# Fitting an antibody to a charged patch on a HicA toxin

A protein surface that mixes positive and negative charges poses an awkward chemical problem. Water already suits those groups well, so a binder that covers them has to supply replacement partners while also fitting the nonpolar patches in between. Our site is such a surface, spread across helix, strand and loop on a HicA family toxin from a type II toxin-antitoxin system of Anaerolinea sp.

Target sequence: MGRLTGFSGREVRRVAVETGWEHLRTTGDHFHYGKVGNPLNLSIPDHRSIAPGTLRQIIKTMGLTPDEFLRLAKK

The binder is an antibody Fv, made of the variable domains of a heavy chain (HC) and a light chain (LC).

Starting design: VH: QVQLKQSGPGLVQPGGSLSITCTVSGFSLTSYDMHWVRQSPGKGLEWLGVIRGGGSTLYNTPFTSRLSINKDNSKSQVFFKMNSLQSNDTAIYYCARAGPYESTYIAYWGQGTLVTVSA VL: DIQMTQSPVILSVSPGERVSFSCRASQSVDFVLHWYQQRTNGSPRLLIKYASILMSGIPSRFSGSGSGTDFTLSINSVESEDIADYYCQQTYSSRSTFGAGTKLELK

Modelled complex:
Amino acid sequence: MGRLTGFSGREVRRVAVETGWEHLRTTGDHFHYGKVGNPLNLSIPDHRSIAPGTLRQIIKTMGLTPDEFLRLAKK
Amino acid sequence: QVQLKQSGPGLVQPGGSLSITCTVSGFSLTSYDMHWVRQSPGKGLEWLGVIRGGGSTLYNTPFTSRLSINKDNSKSQVFFKMNSLQSNDTAIYYCARAGPYESTYIAYWGQGTLVTVSA
Amino acid sequence: DIQMTQSPVILSVSPGERVSFSCRASQSVDFVLHWYQQRTNGSPRLLIKYASILMSGIPSRFSGSGSGTDFTLSINSVESEDIADYYCQQTYSSRSTFGAGTKLELK
């Protein structure tokens, strides 16, 4: 779906914190998050534009569908 | 209900040592990071260090040589010790619980322990 | 270290007025910025995490905004219980730092 283009790392990180992910640390150009009840950590790059394939994997790790992510990100 | 209770105020002579016990309830020390922050008229709020749920520690650089944080998970107690106090170490010292997981903001604060270093 | 600058030092307002507290970081902290309230003789209390997320139990008259270096805490209608000092804190860096605070007074 081409609608996952043009998102910045900051926009993705905002959705992460709004959906219960906690900032743990920032190393280099990556922000690291954890969430109670999820064994996976989330790593989101600090890029002006995140590649759609990378974004799709991040959205999946957050437990969201692409439609849910798009709705949260339009705020 | 989360509670953090600190041992009472202290009067310390210059060069002396400070020990504060923070007794917690309503959560397990293995599940949350515990921070220490002090508040003084001269420097305001100052982060001192953390002991993590797993027991590792990180100290703010100016304090690495004289600060020790330990805990006893079974007694729900965190122990703060600082050596070589001088007059500019006069402050209110707080123990503090982080947010969930390993987050670093402070969700709960103890009542504070006033420590006075007098000549 | 990342320096946090709060302004003004003191805010004097009448009950019911809207007020804003400013916090500026010496370098970007993204939105890893938190706001605390401290009443006289009390311990700090977390109001807002990550610049804009209001904590449970905090009145909805409080709000926060900003990212990067410029952040604002707002109270849309000040009440007498809001008399306190307000502090921002960045935790973007492993060496967390606080602003010097803004005191809220009622006229």
């Amino acid at each position: 779906m081409g609608r996952l283009t043009g998102f910045s790392g900051r926009e993705v990180r905002r959705v992460a914190v709004e959906t219960g992910w906690e900032h743990l640390r920032t190393t280099g150009d990556h922000f690291h998050y954890g969430k109670v009840g999820n064994p996976l950590n989330l790593s989101i790059p600090d890029h002006r534009s995140i590649a759609p394939g990378t974004l799709r994997q991040i959205i999946k790790t957050m437990g969201l569908t692409p439609d849910e992510f798009l709705r949260l990100a339009k705020k | 209900q989360v509670q953090l209770k600190q041992s009472g105020p202290g009067l310390v002579q210059p060069g002396g040592s400070l020990s504060i016990t923070c007794t917690v309830s309503g959560f397990s020390l293995t599940s949350y990071d515990m921070h220490w922050v002090r508040q003084s008229p001269g420097k305001g709020l100052e982060w001192l260090g953390v002991i993590r749920g797993g027991g590792s520690t990180l100290y703010n650089t100016p304090f690495t040589s004289r600060l020790s944080i330990n805990k006893d998970n079974s007694k729900s107690q965190v122990f703060f010790k600082m050596n070589s106090l001088q007059s500019n170490d006069t402050a209110i010292y707080y123990c503090a619980r982080a947010g969930p997981y390993e987050s670093t903001y402070i969700a709960y604060w103890g009542q504070g322990t006033l420590v006075t270093v007098s000549a | 270290d990342i320096q946090m600058t709060q302004s003004p030092v003191i805010l004097s307002v009448s009950p019911g007025e809207r007020v804003s507290f400013s916090c500026r970081a010496s370098q970007s902290v993204d939105f890893v910025l938190h706001w605390y309230q401290q009443r006289t003789n009390g311990s700090p209390r977390l109001l807002i995490k990550y610049a804009s997320i209001l904590m449970s139990g905090i009145p909805s008259r409080f709000s926060g905004s900003g990212s990067g270096t410029d952040f604002t805490l707002s109270i849309n209608s000040v009440e007498s219980e809001d008399i306190a000092d307000y502090y921002c804190q960045q935790t973007y860096s492993s060496r967390s730092t606080f602003g010097a605070g803004t005191k809220l007074e009622l006229k």

All structures and binding effects here are model predictions, not experimental findings. Numbering runs sequentially along each chain rather than following an antibody scheme, and residues without an HC or LC label belong to the target.

At the start, the LC covers the target's helical residues R10, R13, R14, V17 and E18 and reaches across to the neighboring strands. The HC contributes through its third binding loop, CDR-H3, and both chains meet at the target's E22. Each step modifies the best design so far and is compared with it.

## 1. LC position 50, proline

The predicted binding call for Y to P at LC position 50 is a large loss. LC Y50, in CDR-L2, rests against the target's V17, E22 and H23, and hydrogen bonds to E22 and the backbone of H23. With proline, the model finds no reliable way to dock the binder. Proline lacks tyrosine's reach and hydroxyl and also constrains the backbone, any of which could matter. The tyrosine stays.

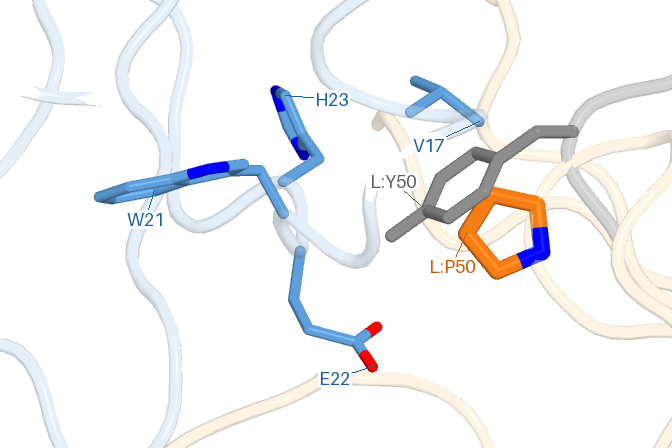
Y to P at LC position 50, with the old side chain in gray, the new one in orange, and target residues V17, W21, E22 and H23 in blue. Throughout, dashed lines are the polar contacts of just the one model drawn; the text follows the consensus of the predictions, so the two can differ.

## 2. LC position 91, aspartate

Computed against the best design so far, T to D at LC position 91 is strongly negative for binding. LC T91, in CDR-L3, only grazes the target's H23, yet the aspartate variant has no trustworthy bound arrangement. That faint contact does not explain the result. A negative charge may be costly to shelter here, or it may disturb the loop. Threonine is retained.

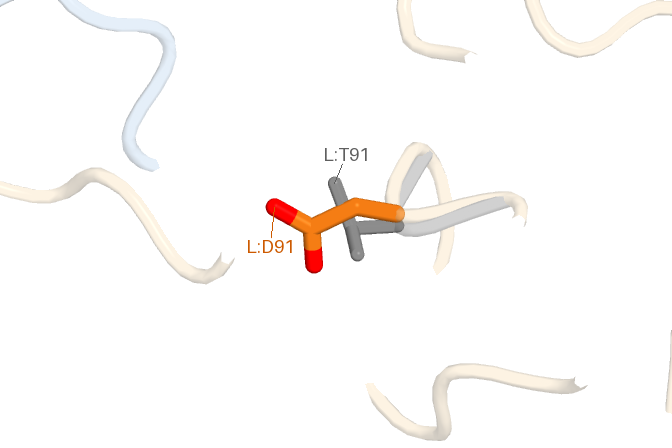
T to D at LC position 91, overlaid on the earlier design's pose, with no target residue near enough to draw.

## 3. LC position 50, asparagine

Under Y to N at LC position 50, the interface is predicted to become much weaker. No convincing complex emerges to replace the tyrosine's contacts with the target's V17, E22 and H23. Asparagine can form hydrogen bonds, but it is short and has no aromatic face, which suggests that polarity alone is insufficient here. The mutation is dropped.

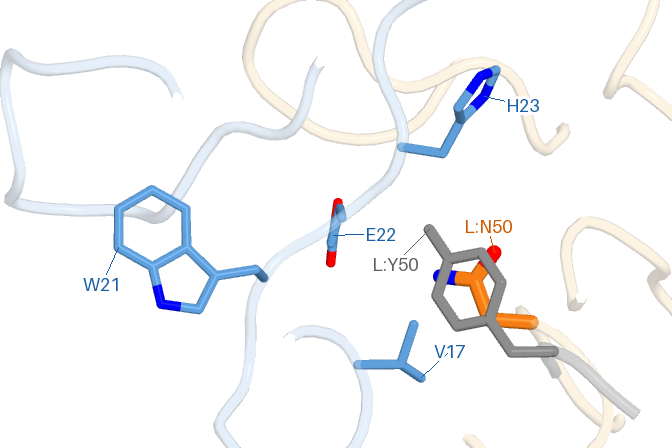
Y to N at LC position 50, beside target residues V17, W21, E22 and H23.

## 4. LC position 50, arginine

Bearing Y to R at LC position 50, the binder is expected to bind far less strongly. Arginine could in principle pair with the target's E22, but the model again cannot settle on a pose. Taken with proline and asparagine, this suggests that the position needs tyrosine's combination of a rigid ring for packing and a well-placed hydroxyl. The starting design remains the best so far.

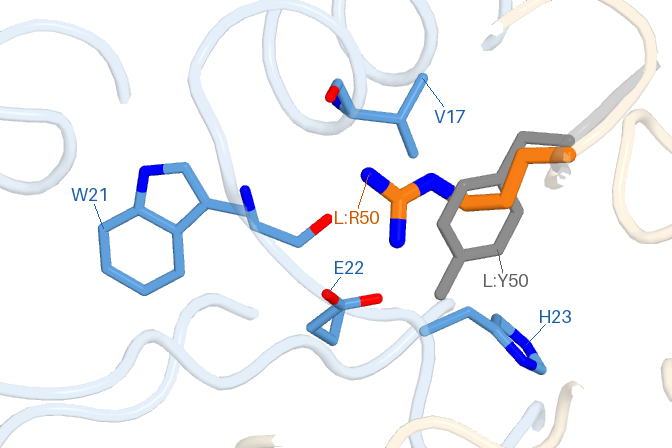
Y to R at LC position 50, overlaid on the earlier design's pose near target residues V17, W21, E22 and H23.

## 5. LC position 30, glutamate

The mutation is D to E at LC position 30, and the predicted hold on the target is much looser. LC D30, in CDR-L1, forms salt bridges with the target's R10 and R13 and lies against the target's F31. Glutamate keeps the charge, but its complex cannot be placed with confidence. The extra methylene may push the carboxylate out of register with the arginines. Aspartate stays.

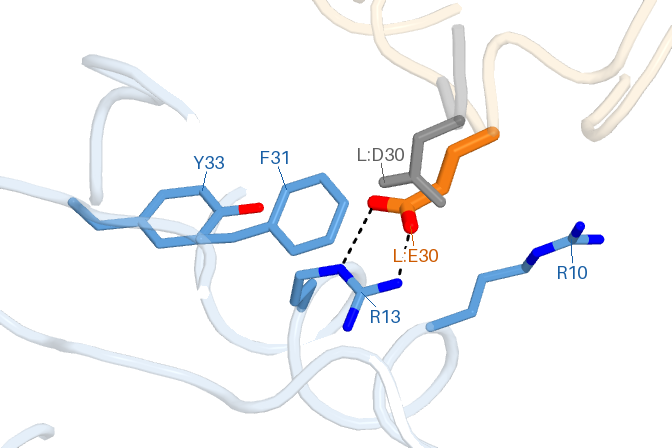
D to E at LC position 30, with target residues R10, R13, F31 and Y33.

## 6. HC position 101, valine

For Y to V at HC position 101, the computed binding call is a gain. The tyrosine, in CDR-H3, touches the target's L24 and G34 and hydrogen bonds to N41. Valine gives up L24 and N41, and sits against E22, G34, K35 and V36. Elsewhere, LC S52 gains a hydrogen bond to the target's R14.

A compact side chain plausibly lets the binder settle more comfortably, making up for the lost hydrogen bond. This becomes the best design so far.

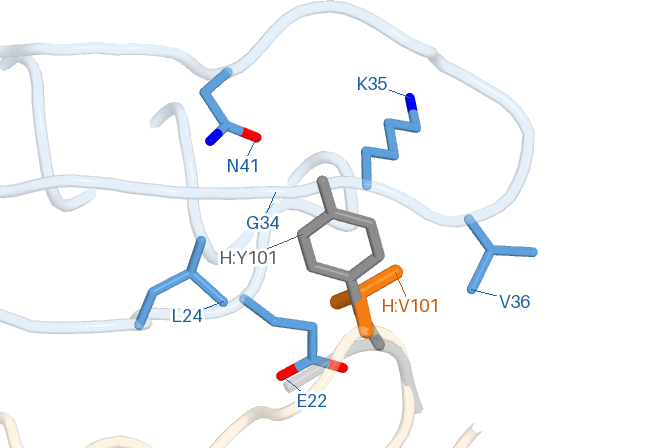
Y to V at HC position 101, among target residues E22, L24, G34, K35, V36 and N41.

## 7. HC position 100, tyrosine

Set against the best design so far, P to Y at HC position 100 is computed to be negative for binding. Proline contacts the target's E22 and V36. Tyrosine extends this to L24, G34 and K35 and hydrogen bonds to the K35 backbone, while HC E102 picks up contact with L24.

However, HC V101 loses its contacts with E22, G34 and K35. The neighbors appear to compete for the same surface, so the ring may largely replace packing that already exists. The mutation is not carried into the next step.

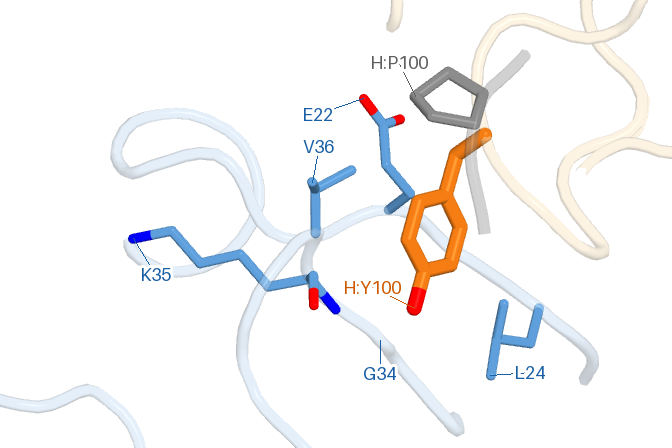
P to Y at HC position 100, with target residues E22, L24, G34, K35 and V36.

## 8. HC position 105, arginine

With Y to R at HC position 105, the modelled interface becomes stronger. The CDR-H3 tyrosine leans on the target's E22 and hydrogen bonds to it, whereas arginine forms a salt bridge. E22 already pairs with LC K49 in the starting design, and a further positive partner probably suits a carboxylate enclosed by the antibody. LC S67 loses its contact with the target's R10, but the balance is favorable. HC R105 joins HC V101 in the best design so far.

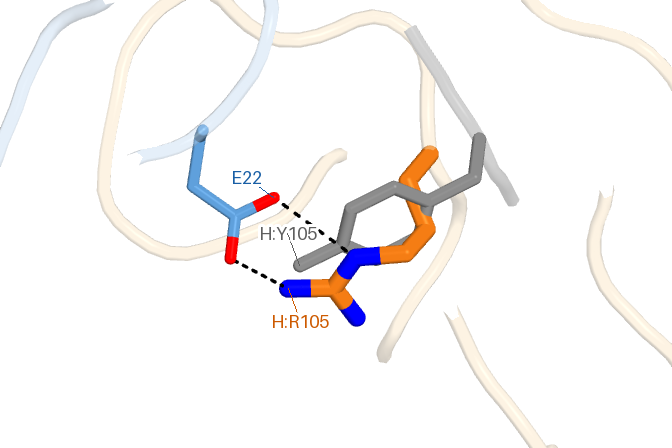
Y to R at HC position 105, next to target residue E22.

## 9. LC position 31, tryptophan

Carrying F to W at LC position 31, the binder is predicted to bind much less strongly. The CDR-L1 phenylalanine lies on the target's R13, R14 and V17. Tryptophan keeps R13 and R14 and reaches R10, but leaves V17. The larger ring seems to fit the helix poorly, exchanging a hydrophobic partner for a flexible, charged one. Phenylalanine stays.

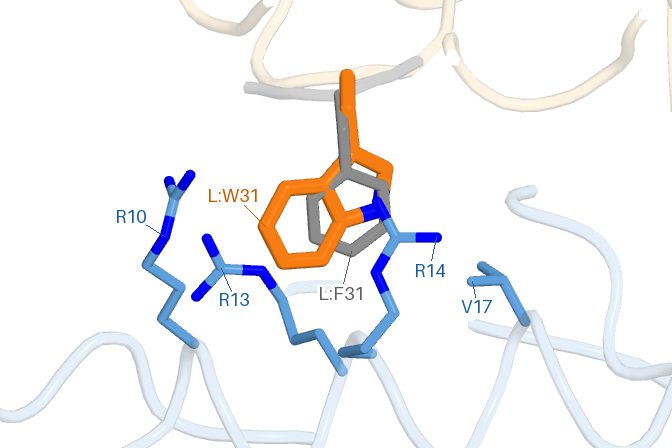
F to W at LC position 31, against target residues R10, R13, R14 and V17.

## 10. HC position 105 and LC positions 30 and 92

This step combines R to Y at HC position 105, D to H at LC position 30 and Y to R at LC position 92. The expected hold on the target is far looser, and no dependable pose is found.

The mutations remove the charges that let HC R105 pair with the target's E22 and LC D30 with R13. They also remove the LC Y92 ring, in CDR-L3, that covers the target's T26 and F31. Earlier designs dock with HC Y105, so the LC changes are the likelier trouble, perhaps by making the binder more positive near an arginine-rich surface. Their effects cannot be separated, and all three mutations are discarded.

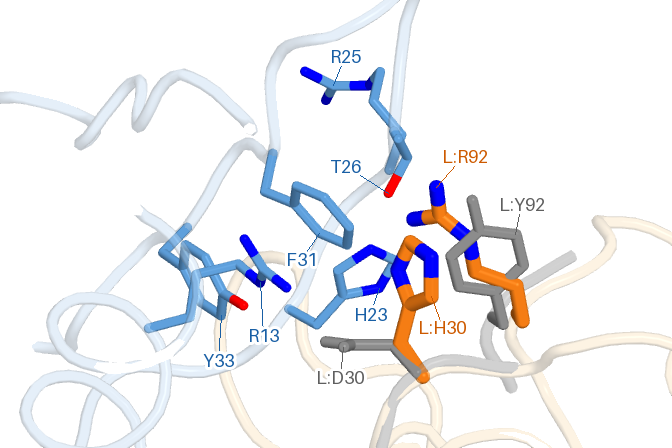
Y to R at LC position 92 and D to H at LC position 30, overlaid on the earlier design's pose with target residues R13, H23, R25, T26, F31 and Y33.

## 11. HC position 100 and LC positions 52 and 91

For P to Y at HC position 100, S to Y at LC position 52 and T to S at LC position 91 together, the predicted binding call is a gain.

HC P100 touches only the target's V36 at this point. Tyrosine spreads over E22, L24, G34, K35 and V36, while HC V101 loses G34. In CDR-L2, LC Y52 trades serine's hydrogen bond to R14 for packing against R14 and E18, plus a hydrogen bond to E18. LC S91, like threonine, merely brushes H23.

The LC tyrosine makes chemical sense, since its ring can cover the hydrocarbon parts of long charged side chains while its hydroxyl meets a carboxylate. Still, this step cannot assign credit to any one mutation. All three enter the best design so far.

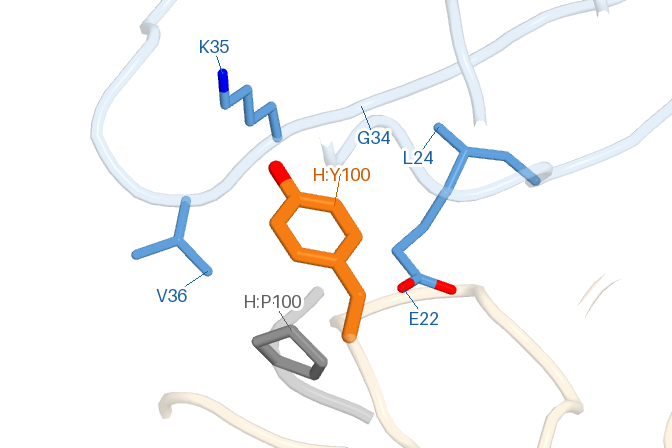
P to Y at HC position 100, facing target residues E22, L24, G34, K35 and V36.

## 12. HC position 101, threonine

Compared with the best design so far, V to T at HC position 101 is computed to be essentially flat for binding. With HC Y100 covering the nearby surface, valine makes only glancing contact with the target's L24, and threonine does the same. The two are similar in shape, and the new hydroxyl finds no target partner. Valine is kept.

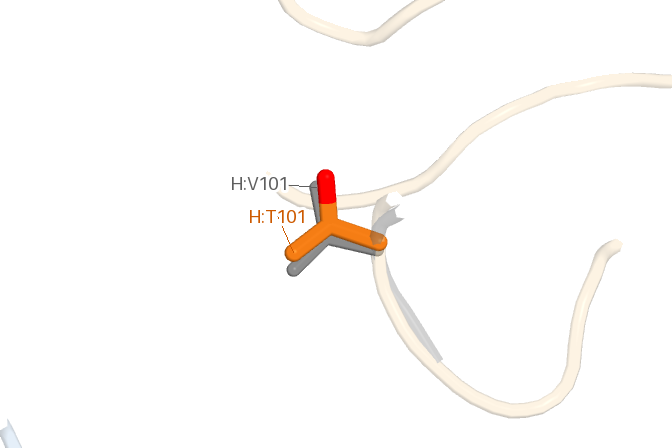
V to T at HC position 101, with no target residue close enough to appear.

## 13. LC position 32, tyrosine

Under V to Y at LC position 32, the interface is expected to become much weaker. The CDR-L1 valine sits against the target's H23. Tyrosine keeps that contact, adds packing on the target's F31 and Y33, and hydrogen bonds to R13 and Y33.

Meanwhile, LC D30 loses contact with the target's F31, and LC Y92 with T26. The bulky ring probably wedges its neighbors away from their partners, showing how new contacts can accompany a poorer overall fit. Valine stays.

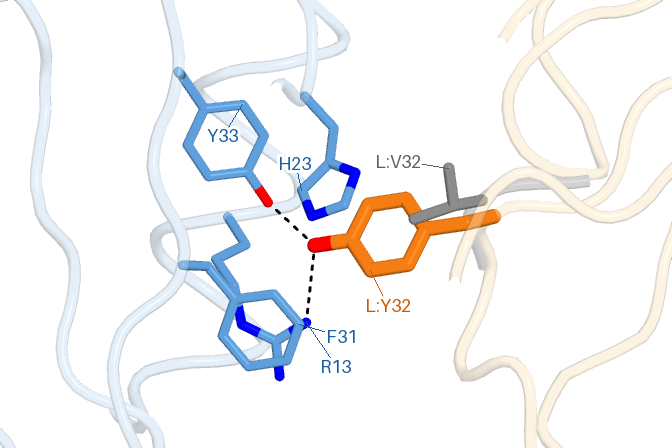
V to Y at LC position 32, among target residues R13, H23, F31 and Y33.

## 14. HC position 100, proline

Bearing Y to P at HC position 100, the binder is predicted to bind with about the same strength. Tyrosine's broad footprint shrinks to the target's V36 alone, and LC K49 loses its salt bridge with E22, while HC V101 gains packing on L24. The contacts do not fully explain why so little changes.

This reversal suggests that the gain in step 11 comes mainly from the LC mutations. LC Y52 is the likelier contributor, though it is never separated from LC S91. With no clear improvement, HC Y100 stays.

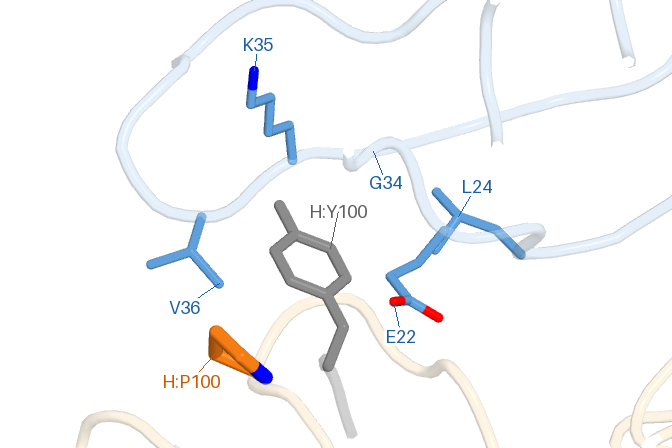
Y to P at HC position 100, with target residues E22, L24, G34, K35 and V36.

## 15. LC position 53, leucine

The mutation is I to L at LC position 53, and the modelled hold on the target is neither appreciably tighter nor looser. Both side chains rest on the target's V17 and E18 from CDR-L2. They have the same volume and similar hydrophobicity, and the difference in branching appears to matter little. Isoleucine is retained.

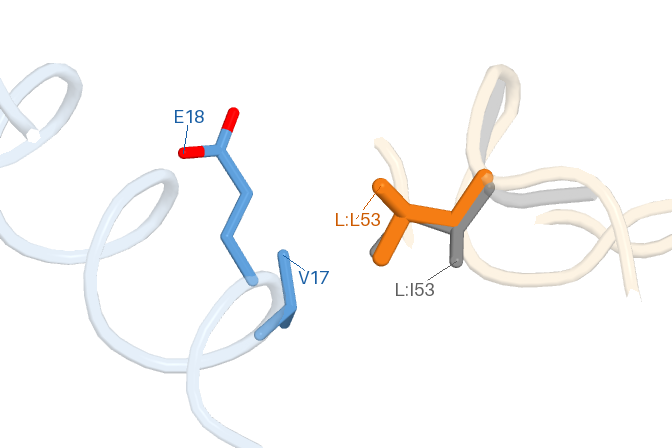
I to L at LC position 53, beside target residues V17 and E18.

## The resulting design

The overall best is the design from step 11, with HC Y100, V101 and R105 and LC Y52 and S91 as its changes from the start. It is predicted to bind far better than the starting design, with a confidently modelled interface. That interface also includes a salt bridge from HC E102 to the target's R25 and a hydrogen bond from LC S67 to R10.

Final design: VH: QVQLKQSGPGLVQPGGSLSITCTVSGFSLTSYDMHWVRQSPGKGLEWLGVIRGGGSTLYNTPFTSRLSINKDNSKSQVFFKMNSLQSNDTAIYYCARAGYVESTRIAYWGQGTLVTVSA VL: DIQMTQSPVILSVSPGERVSFSCRASQSVDFVLHWYQQRTNGSPRLLIKYAYILMSGIPSRFSGSGSGTDFTLSINSVESEDIADYYCQQSYSSRSTFGAGTKLELK

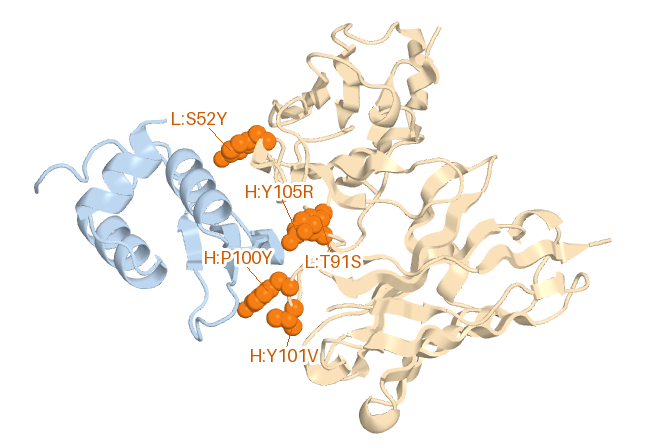
The whole final complex, with the target in pale blue, the binder in pale orange, and side chains that differ from the start as orange spheres.

## What this target wants

The predictions favor a closely fitted LC core. LC position 50 needs tyrosine across the target's V17, E22 and H23. LC position 30 prefers a short acid facing R13, position 31 a phenylalanine that reaches V17, and position 32 a compact hydrophobic side chain against H23. LC Y92 covers the target's T26 and F31, though it is never changed alone.

Around that core, the predictions favor positive charge at E22, supplied by HC R105 alongside LC K49. Tyrosine at LC position 52 looks useful against R14 and E18, with its individual share uncertain. HC position 101 suits a small branched residue, LC position 53 accepts isoleucine or leucine, and HC position 100 takes proline or tyrosine in the final setting.

The changes to avoid, by these predictions, are replacing LC Y50, lengthening the acid at LC position 30, enlarging LC position 31 or 32, and putting aspartate at LC position 91, where small neutral side chains are tolerated. Extra bulk appears worthwhile only where it reaches open surface without displacing a neighbor.